Target, DUF3077 domain-containing protein: MSNDTFRFEAHQSLLELDAATTKMMMLVVAGEVSGCLWKEAFSRVGSAYTALASVVAGVQIDAMPALDGRSSDDLITPEK

Starting antibody Fv, with heavy (HC) and light (LC) chains each numbered sequentially: VH: QITLKESGPTLVKPTQTLTLTCTFSGFSQLEFASMDSWIRQPPGKALEWLASIIVPIFKIYNPSLKSRLTVTKDTSKNQVVLTMTNMDPVDTATYYCARTTADDEEYWGQGTLVTVSS VL: DIQMTQSPSSLSTSVGDRVTITCRASQDIDDQLAWYQQKPGKAPKLLIYDADDLYSGVASRFSGSGSGTDFTFTISSLQPEDVATYFCQQSKKLPFTFGQGTKLEIK

Computed backbone of the complex, before any changes:
Amino acid sequence: MSNDTFRFEAHQSLLELDAATTKMMMLVVAGEVSGCLWKEAFSRVGSAYTALASVVAGVQIDAMPALDGRSSDDLITPEK
Amino acid sequence: QITLKESGPTLVKPTQTLTLTCTFSGFSQLEFASMDSWIRQPPGKALEWLASIIVPIFKIYNPSLKSRLTVTKDTSKNQVVLTMTNMDPVDTATYYCARTTADDEEYWGQGTLVTVSS
Amino acid sequence: DIQMTQSPSSLSTSVGDRVTITCRASQDIDDQLAWYQQKPGKAPKLLIYDADDLYSGVASRFSGSGSGTDFTFTISSLQPEDVATYFCQQSKKLPFTFGQGTKLEIK
Repeated sequence: MSNDTFRFEAHQSLLELDAATTKMMMLVVAGEVSGCLWKEAFSRVGSAYTALASVVAGVQIDAMPALDGRSSDDLITPEK
Repeated sequence: QITLKESGPTLVKPTQTLTLTCTFSGFSQLEFASMDSWIRQPPGKALEWLASIIVPIFKIYNPSLKSRLTVTKDTSKNQVVLTMTNMDPVDTATYYCARTTADDEEYWGQGTLVTVSS
Repeated sequence: DIQMTQSPSSLSTSVGDRVTITCRASQDIDDQLAWYQQKPGKAPKLLIYDADDLYSGVASRFSGSGSGTDFTFTISSLQPEDVATYFCQQSKKLPFTFGQGTKLEIK
């Protein structure tokens, strides 16, 4: 995953998570913590969190460059 | 087999902080968000809902206790942790964790009695 | 907070009898009410959700009805294993609140 692709996907995932949790909090403030609207918001927050977690996990722990300026990923087999 | 297990101290002195951990097992196909809750029951009294957490960044608290409660969720460890500050003898209760899945299946732990006394 | 008031507080009746327990909410909670059974030393067990929906694996002698503020829980024919305390719980508004319970015994 390129750095530009990671930044874009992480940003989009964070935006969706923020929107989902904001919607859920609005329901909490309104006292609407059950029923259809709640279940939809519940599912949306779960999906948004899972999507963000996938983006973070998909950040290849492509080796951070070593302190000497060399990535240990250059010494490891091709992309996983 | 699906289980929830509460762990932590059974005796706490007044003013101390209580930390309880709920460990979830057997939910390998349940990686969807779940609503995980802490509920307590003082001896001989009604259940009292304390807090719920859905994802690590979304938590809701009983307003009367919110200043004393923190709930966290670590999905990699399959754990939910409750912290309750400034414990008092009136907080003596059996503490339960519970999970409601996205499919509306509900599971409870066995409970752990926490006694607060000098 | 929404107060949940159960009636009666205790009940003693015979095997085979019909049991009726009521729960009143201090505010309209639509159908967002659950009924729980709790035996001494055990965690509560969900029996009924959404006022009248039987939870998976629960015996058909248990039923619930009502909406708004007045709710009824019924055991059509009491069995010896039904000796327990029964609670209602609302999930319409925070904080989620429980009734004080009805202790059910066999004569």

All structures and effects on binding here are computed predictions, not measurements.

## Design 1: HC 33 and 34

Changing HC alanine 33 to tyrosine and HC serine 34 to tryptophan was predicted to diminish binding relative to the starting reference. Both small CDR-H1 residues had grazed target Phe42, with HC Ala33 also near target Gly46. The variant could not be placed reliably, perhaps because two aromatic rings overcrowded this spot.

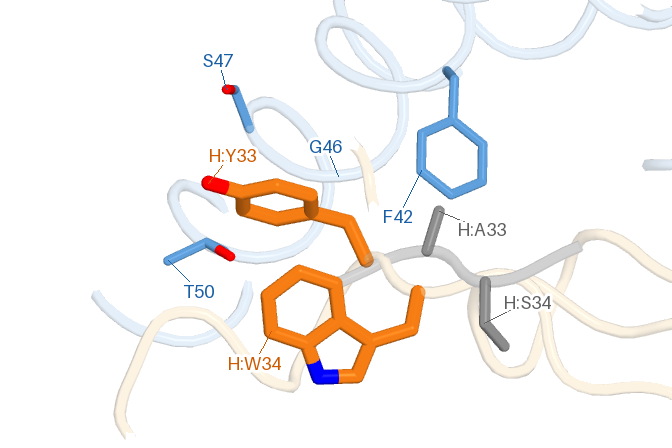
HC alanine 33 to tyrosine and serine 34 to tryptophan, old side chains gray and new orange, with target Phe42, Gly46, Ser47 and Thr50 in blue. Throughout, dashed lines are the polar contacts of just the one model drawn; the text goes by what most predictions agree on, which may be fewer bonds.

## Design 2: HC 55 and LC 93

HC valine 55 to proline with LC lysine 93 to proline was predicted to be tolerated, leaving the reference unchanged. In a shifted pose, CDR-H2 position 55 traded target Val45 and Tyr49 for Met24 and Phe42, while LC Pro93 made no lasting contact. HC Pro56 reached target Thr21 as HC Ile57 left it, so gains and losses may have cancelled.

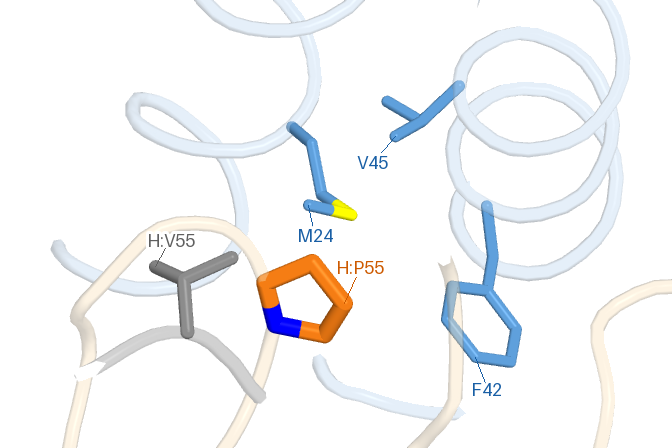
HC valine 55 to proline near target Met24, Phe42 and Val45, with the old binder superimposed on the new pose.

## Design 3: HC 100 and LC 93

With HC threonine 100 to tryptophan and LC lysine 93 to threonine, predicted affinity fell. The original CDR-H3 and CDR-L3 residues had only brushed target Phe42 and Val33, respectively. Tryptophan may have been too bulky, but no dependable pose emerged to show it.

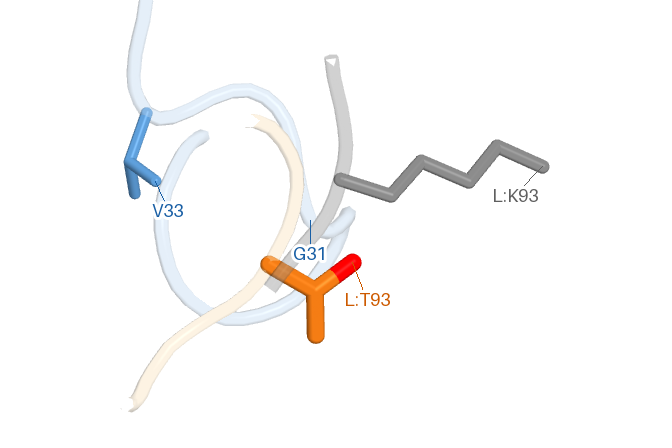
LC lysine 93 to threonine beside target Gly31 and Val33.

## Design 4: HC 35 and LC 96

The substitutions HC methionine 35 to isoleucine and LC phenylalanine 96 to valine were predicted to be damaging. The methionine had rested against target Phe42, and the CDR-L3 phenylalanine against target Val33. The pose became uncertain, possibly because shorter, branched side chains fitted these hydrophobic partners less well.

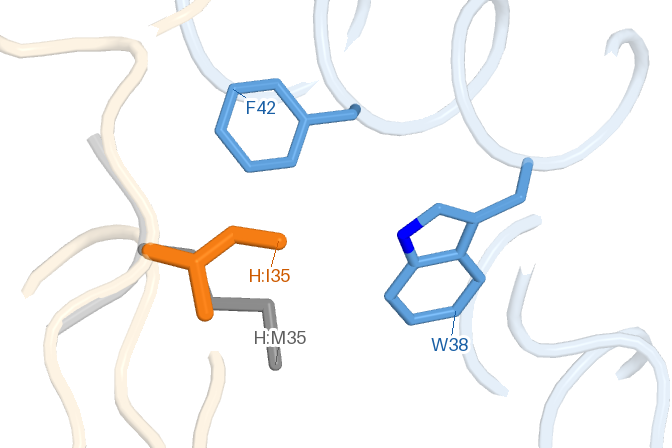
HC methionine 35 to isoleucine near target Trp38 and Phe42, with the variant superimposed on the earlier pose.

## Design 5: HC 58 and LC 94

After HC phenylalanine 58 to leucine and LC leucine 94 to methionine, the modelled interface deteriorated. The CDR-H2 ring had covered target Thr21, Met24 and Met25, while LC Leu94 met target Val28. No clear binding mode remained, suggesting that shape mattered here as well as hydrophobicity.

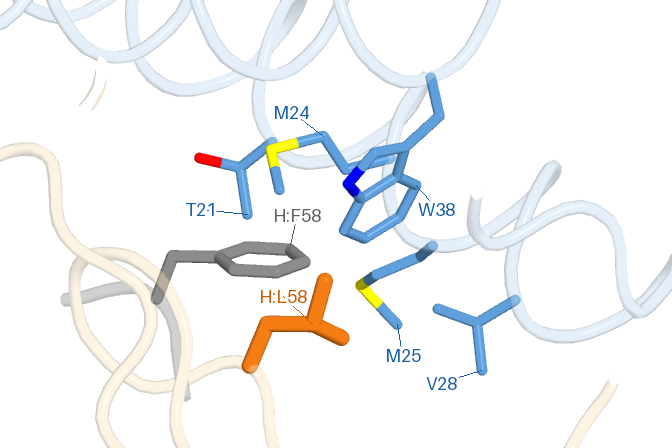
HC phenylalanine 58 to leucine among target Thr21, Met24, Met25, Val28 and Trp38.

## Design 6: HC 54 and 60

HC isoleucine 54 to valine plus HC isoleucine 60 to aspartate was predicted to diminish binding sharply. In CDR-H2, Ile54 had lain against target Met24 and Phe42, and Ile60 against target Val28. The variant had no reliable placement. Trimming one side chain and putting a charge beside nonpolar surface could both have been costly.

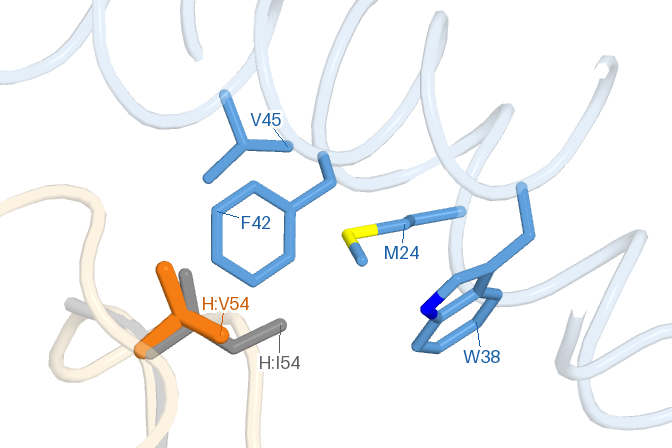
HC isoleucine 54 to valine, overlaid on the earlier pose, with target Met24, Trp38, Phe42 and Val45.

## Design 7: HC 35 and LC 32

Changing HC methionine 35 to arginine and LC glutamine 32 to glutamate lowered predicted affinity. The methionine had contacted target Phe42, and the CDR-L1 glutamine had hydrogen-bonded to target Ser34. Burying new charges may have been unfavorable, although the pose was too uncertain to tell.

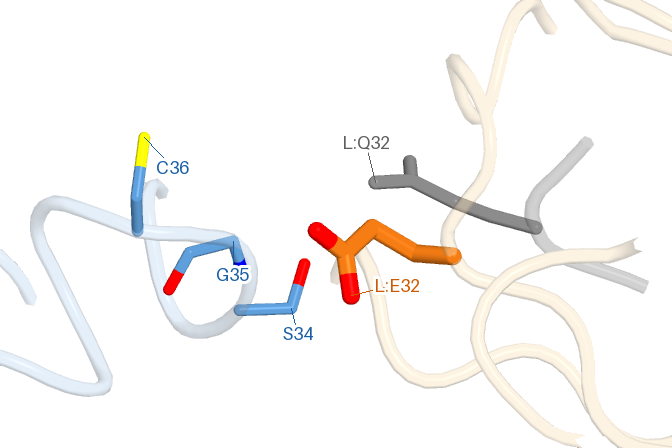
LC glutamine 32 to glutamate beside target Ser34, Gly35 and Cys36.

## Design 8: HC 56 and LC 32

HC proline 56 to serine with LC glutamine 32 to histidine was predicted to be advantageous, and this design became the reference. The serine gave up the proline's contact with target Tyr49. The histidine kept the hydrogen bond to target Ser34 and extended its packing to Gly35, whose exposed backbone may suit a flat ring. The binder also adopted a different pose, so neither substitution could be credited alone.

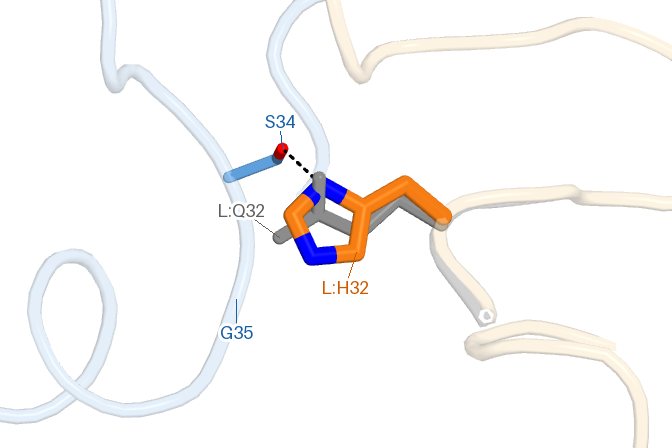
LC glutamine 32 to histidine at target Ser34 and Gly35, with the old binder superimposed on the new pose.

## Design 9: HC 100 and 102

In CDR-H3, HC threonine 100 to tyrosine and HC alanine 102 to tryptophan were together predicted to be damaging. The tyrosine engaged target Phe42 more fully, and the tryptophan added target Ser43 and Gly46 to the alanine's Phe42 contact. These gains did not explain the result, though a shift in pose hinted at crowding.

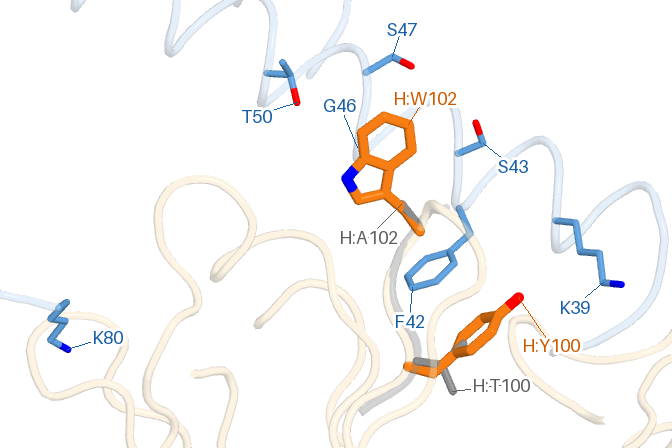
HC threonine 100 to tyrosine and alanine 102 to tryptophan, with target residues including Phe42, Ser43 and Gly46.

## Design 10: HC 28 and 33

With HC serine 28 to glutamate and HC alanine 33 to threonine, the modelled interface improved, and both CDR-H1 substitutions entered the reference. Position 28 had no stable target contact before or after. As the pose shifted, position 33 moved from target Val45 to Gly46 and Tyr49, where a modestly larger side chain may have fitted the helix better.

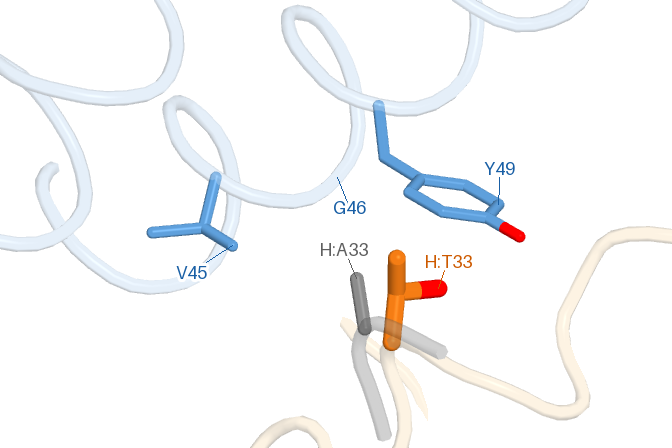
HC alanine 33 to threonine against target Val45, Gly46 and Tyr49.

## Design 11: HC 33 and LC 32

Returning HC threonine 33 to alanine while changing LC histidine 32 to glutamate was predicted to diminish binding. The alanine went back to target Val45, leaving Gly46 and Tyr49. The glutamate hydrogen-bonded to the backbone of target Gly35 but lost the bond to target Ser34. Either exchange could have been responsible.

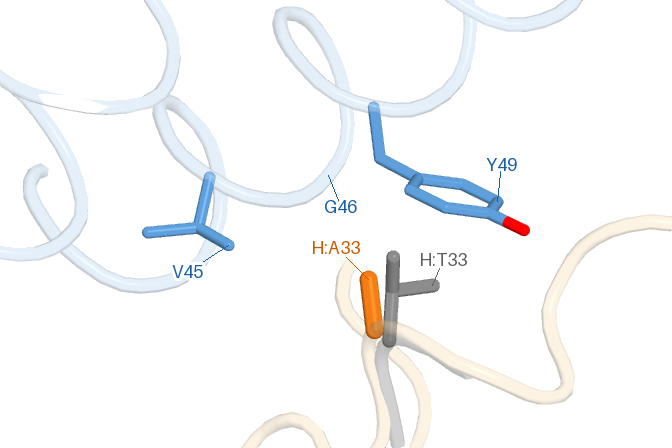
HC threonine 33 to alanine against target Val45, Gly46 and Tyr49.

## Design 12: HC 34 and 100

After HC serine 34 to alanine and HC threonine 100 to tyrosine, predicted affinity fell. HC position 34 still only skimmed target Phe42, the tyrosine packed against that ring, and HC Thr33 gained target Val45. The contacts offered no clear reason for the decline.

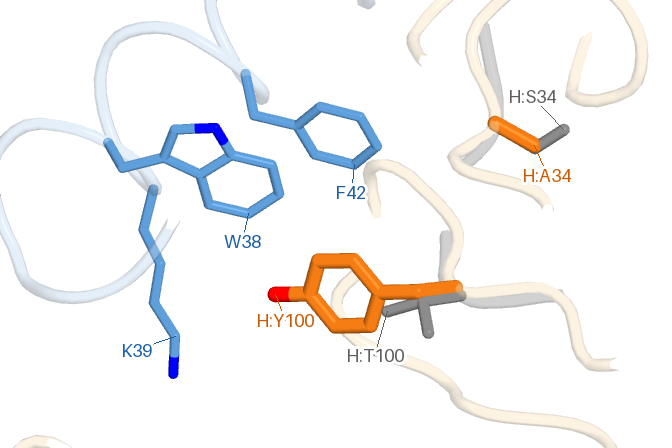
HC serine 34 to alanine and threonine 100 to tyrosine near target Trp38, Lys39 and Phe42.

## Design 13: HC 35 and 100

Pairing HC methionine 35 to isoleucine with HC threonine 100 to glutamate was predicted to be damaging. The isoleucine kept target Phe42 and added Trp38, while the glutamate pressed against Phe42. Stripping water from a carboxylate beside that ring may have outweighed the extra packing.

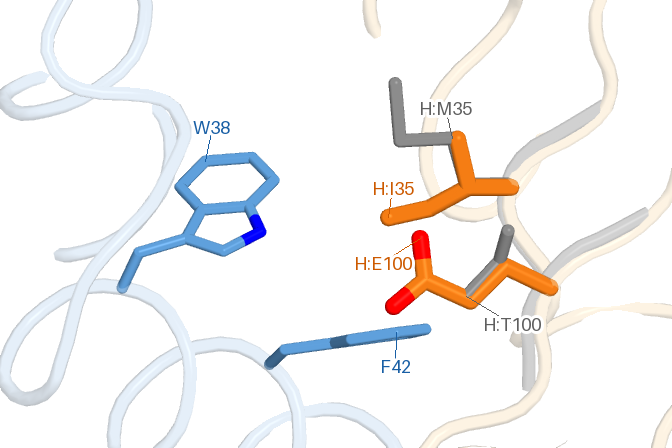
HC methionine 35 to isoleucine and threonine 100 to glutamate near target Trp38 and Phe42, with the old binder superimposed on the new pose.

## Design 14: HC 102 and LC 49

HC alanine 102 to tyrosine with LC tyrosine 49 to aspartate was predicted to boost binding, making this the new reference. Where the alanine had met only target Phe42, HC Tyr102 also lay along target Ser43, Gly46 and Ser47 and hydrogen-bonded to Thr50. In the framework, LC Asp49 turned a glancing contact with target Lys39 into a salt bridge. HC Leu30 and Glu31 also reached target Lys80, while LC His32 lost its packing on target Ser34. Broader helix coverage and charge pairing plausibly both helped.

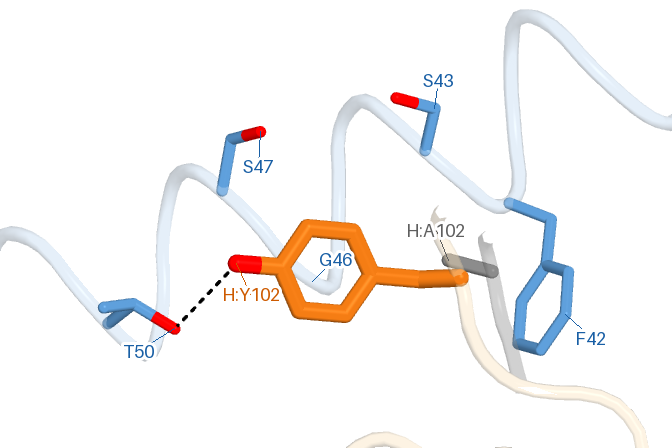
HC alanine 102 to tyrosine along target Phe42, Ser43, Gly46, Ser47 and Thr50.

## Design 15: HC 102 and 104

With HC tyrosine 102 to glutamine and HC aspartate 104 to glutamine, the modelled interface deteriorated severely. HC Gln102 retained only target Gly46, and HC Gln104 touched target Lys39 without the salt bridge. HC Leu30 and Glu31 also stopped packing against target Lys80. Neutral amides apparently could not replace the combination of ring and charge.

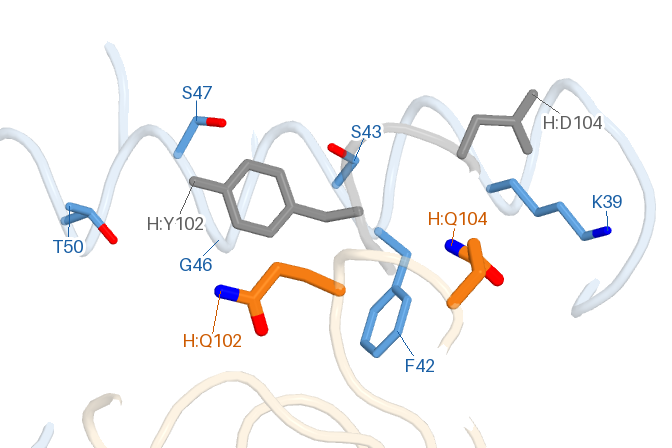
HC tyrosine 102 to glutamine and aspartate 104 to glutamine, with target residues including Lys39, Phe42, Gly46 and Thr50.

## Design 16: HC 54 and 55

Changing HC isoleucine 54 to tryptophan and HC valine 55 to isoleucine made predicted affinity fall steeply. The tryptophan took over target Met24, Phe42 and Val45, the valine's former partners, leaving HC Ile55 without a consistent contact. HC Phe58 lost target Thr21 and Met24, and HC Tyr102 lost target Phe42. The added bulk seemed to displace well-seated neighbors.

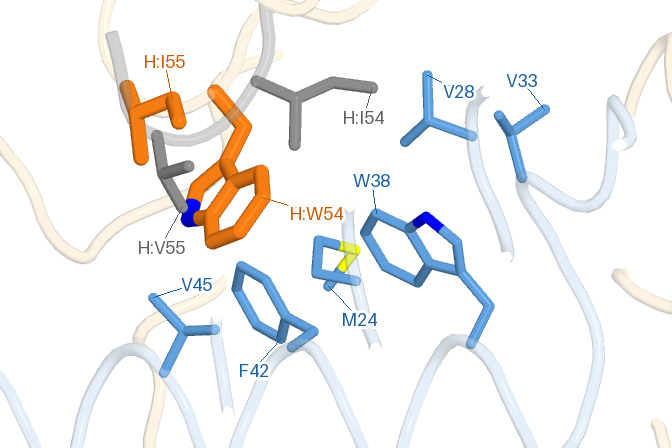
HC isoleucine 54 to tryptophan and valine 55 to isoleucine, with target residues including Met24, Trp38, Phe42 and Val45.

## What the predictions favored

Design 14 was the best overall, with far better predicted binding than the start: VH: QITLKESGPTLVKPTQTLTLTCTFSGFEQLEFTSMDSWIRQPPGKALEWLASIIVSIFKIYNPSLKSRLTVTKDTSKNQVVLTMTNMDPVDTATYYCARTTYDDEEYWGQGTLVTVSS VL: DIQMTQSPSSLSTSVGDRVTITCRASQDIDDHLAWYQQKPGKAPKLLIDDADDLYSGVASRFSGSGSGTDFTFTISSLQPEDVATYFCQQSKKLPFTFGQGTKLEIK

It carried HC serine 28 to glutamate, alanine 33 to threonine, proline 56 to serine and alanine 102 to tyrosine, plus LC glutamine 32 to histidine and tyrosine 49 to aspartate.

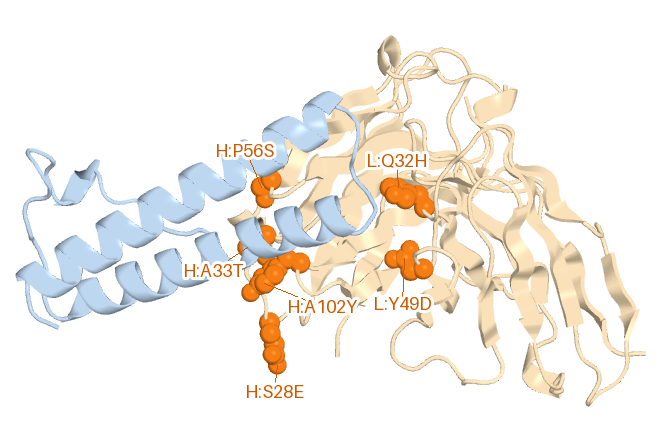
The final complex, with the target pale blue, the binder pale orange and side chains that differ from the start as orange spheres.

Because substitutions came in pairs, preferences at single positions remained inferences. The predictions favored moderately sized nonpolar residues (HC Met35, Ile54 and Val55) on the target patch of Met24, Trp38, Phe42 and Val45. Aromatic rings flanked them, HC Phe58 over target Thr21, Met24, Met25 and Val28, and LC Phe96 on target Val33.

Around this core, they favored a compact HC Thr33 by target Gly46 and Tyr49, and a hydrogen-bonding aromatic, HC Tyr102, reaching target Thr50. Acidic HC Asp104, LC Asp49 and LC Asp50 paired with target Lys39, while LC His32 and Ser91 hydrogen-bonded to target Ser34.

The predictions argued against large aromatics at HC 33, 34, 54 or 100, charges facing the hydrophobic surface, glutamate at LC 32, and smaller replacements for the contacting rings. Extra contacts alone did not ensure higher predicted affinity.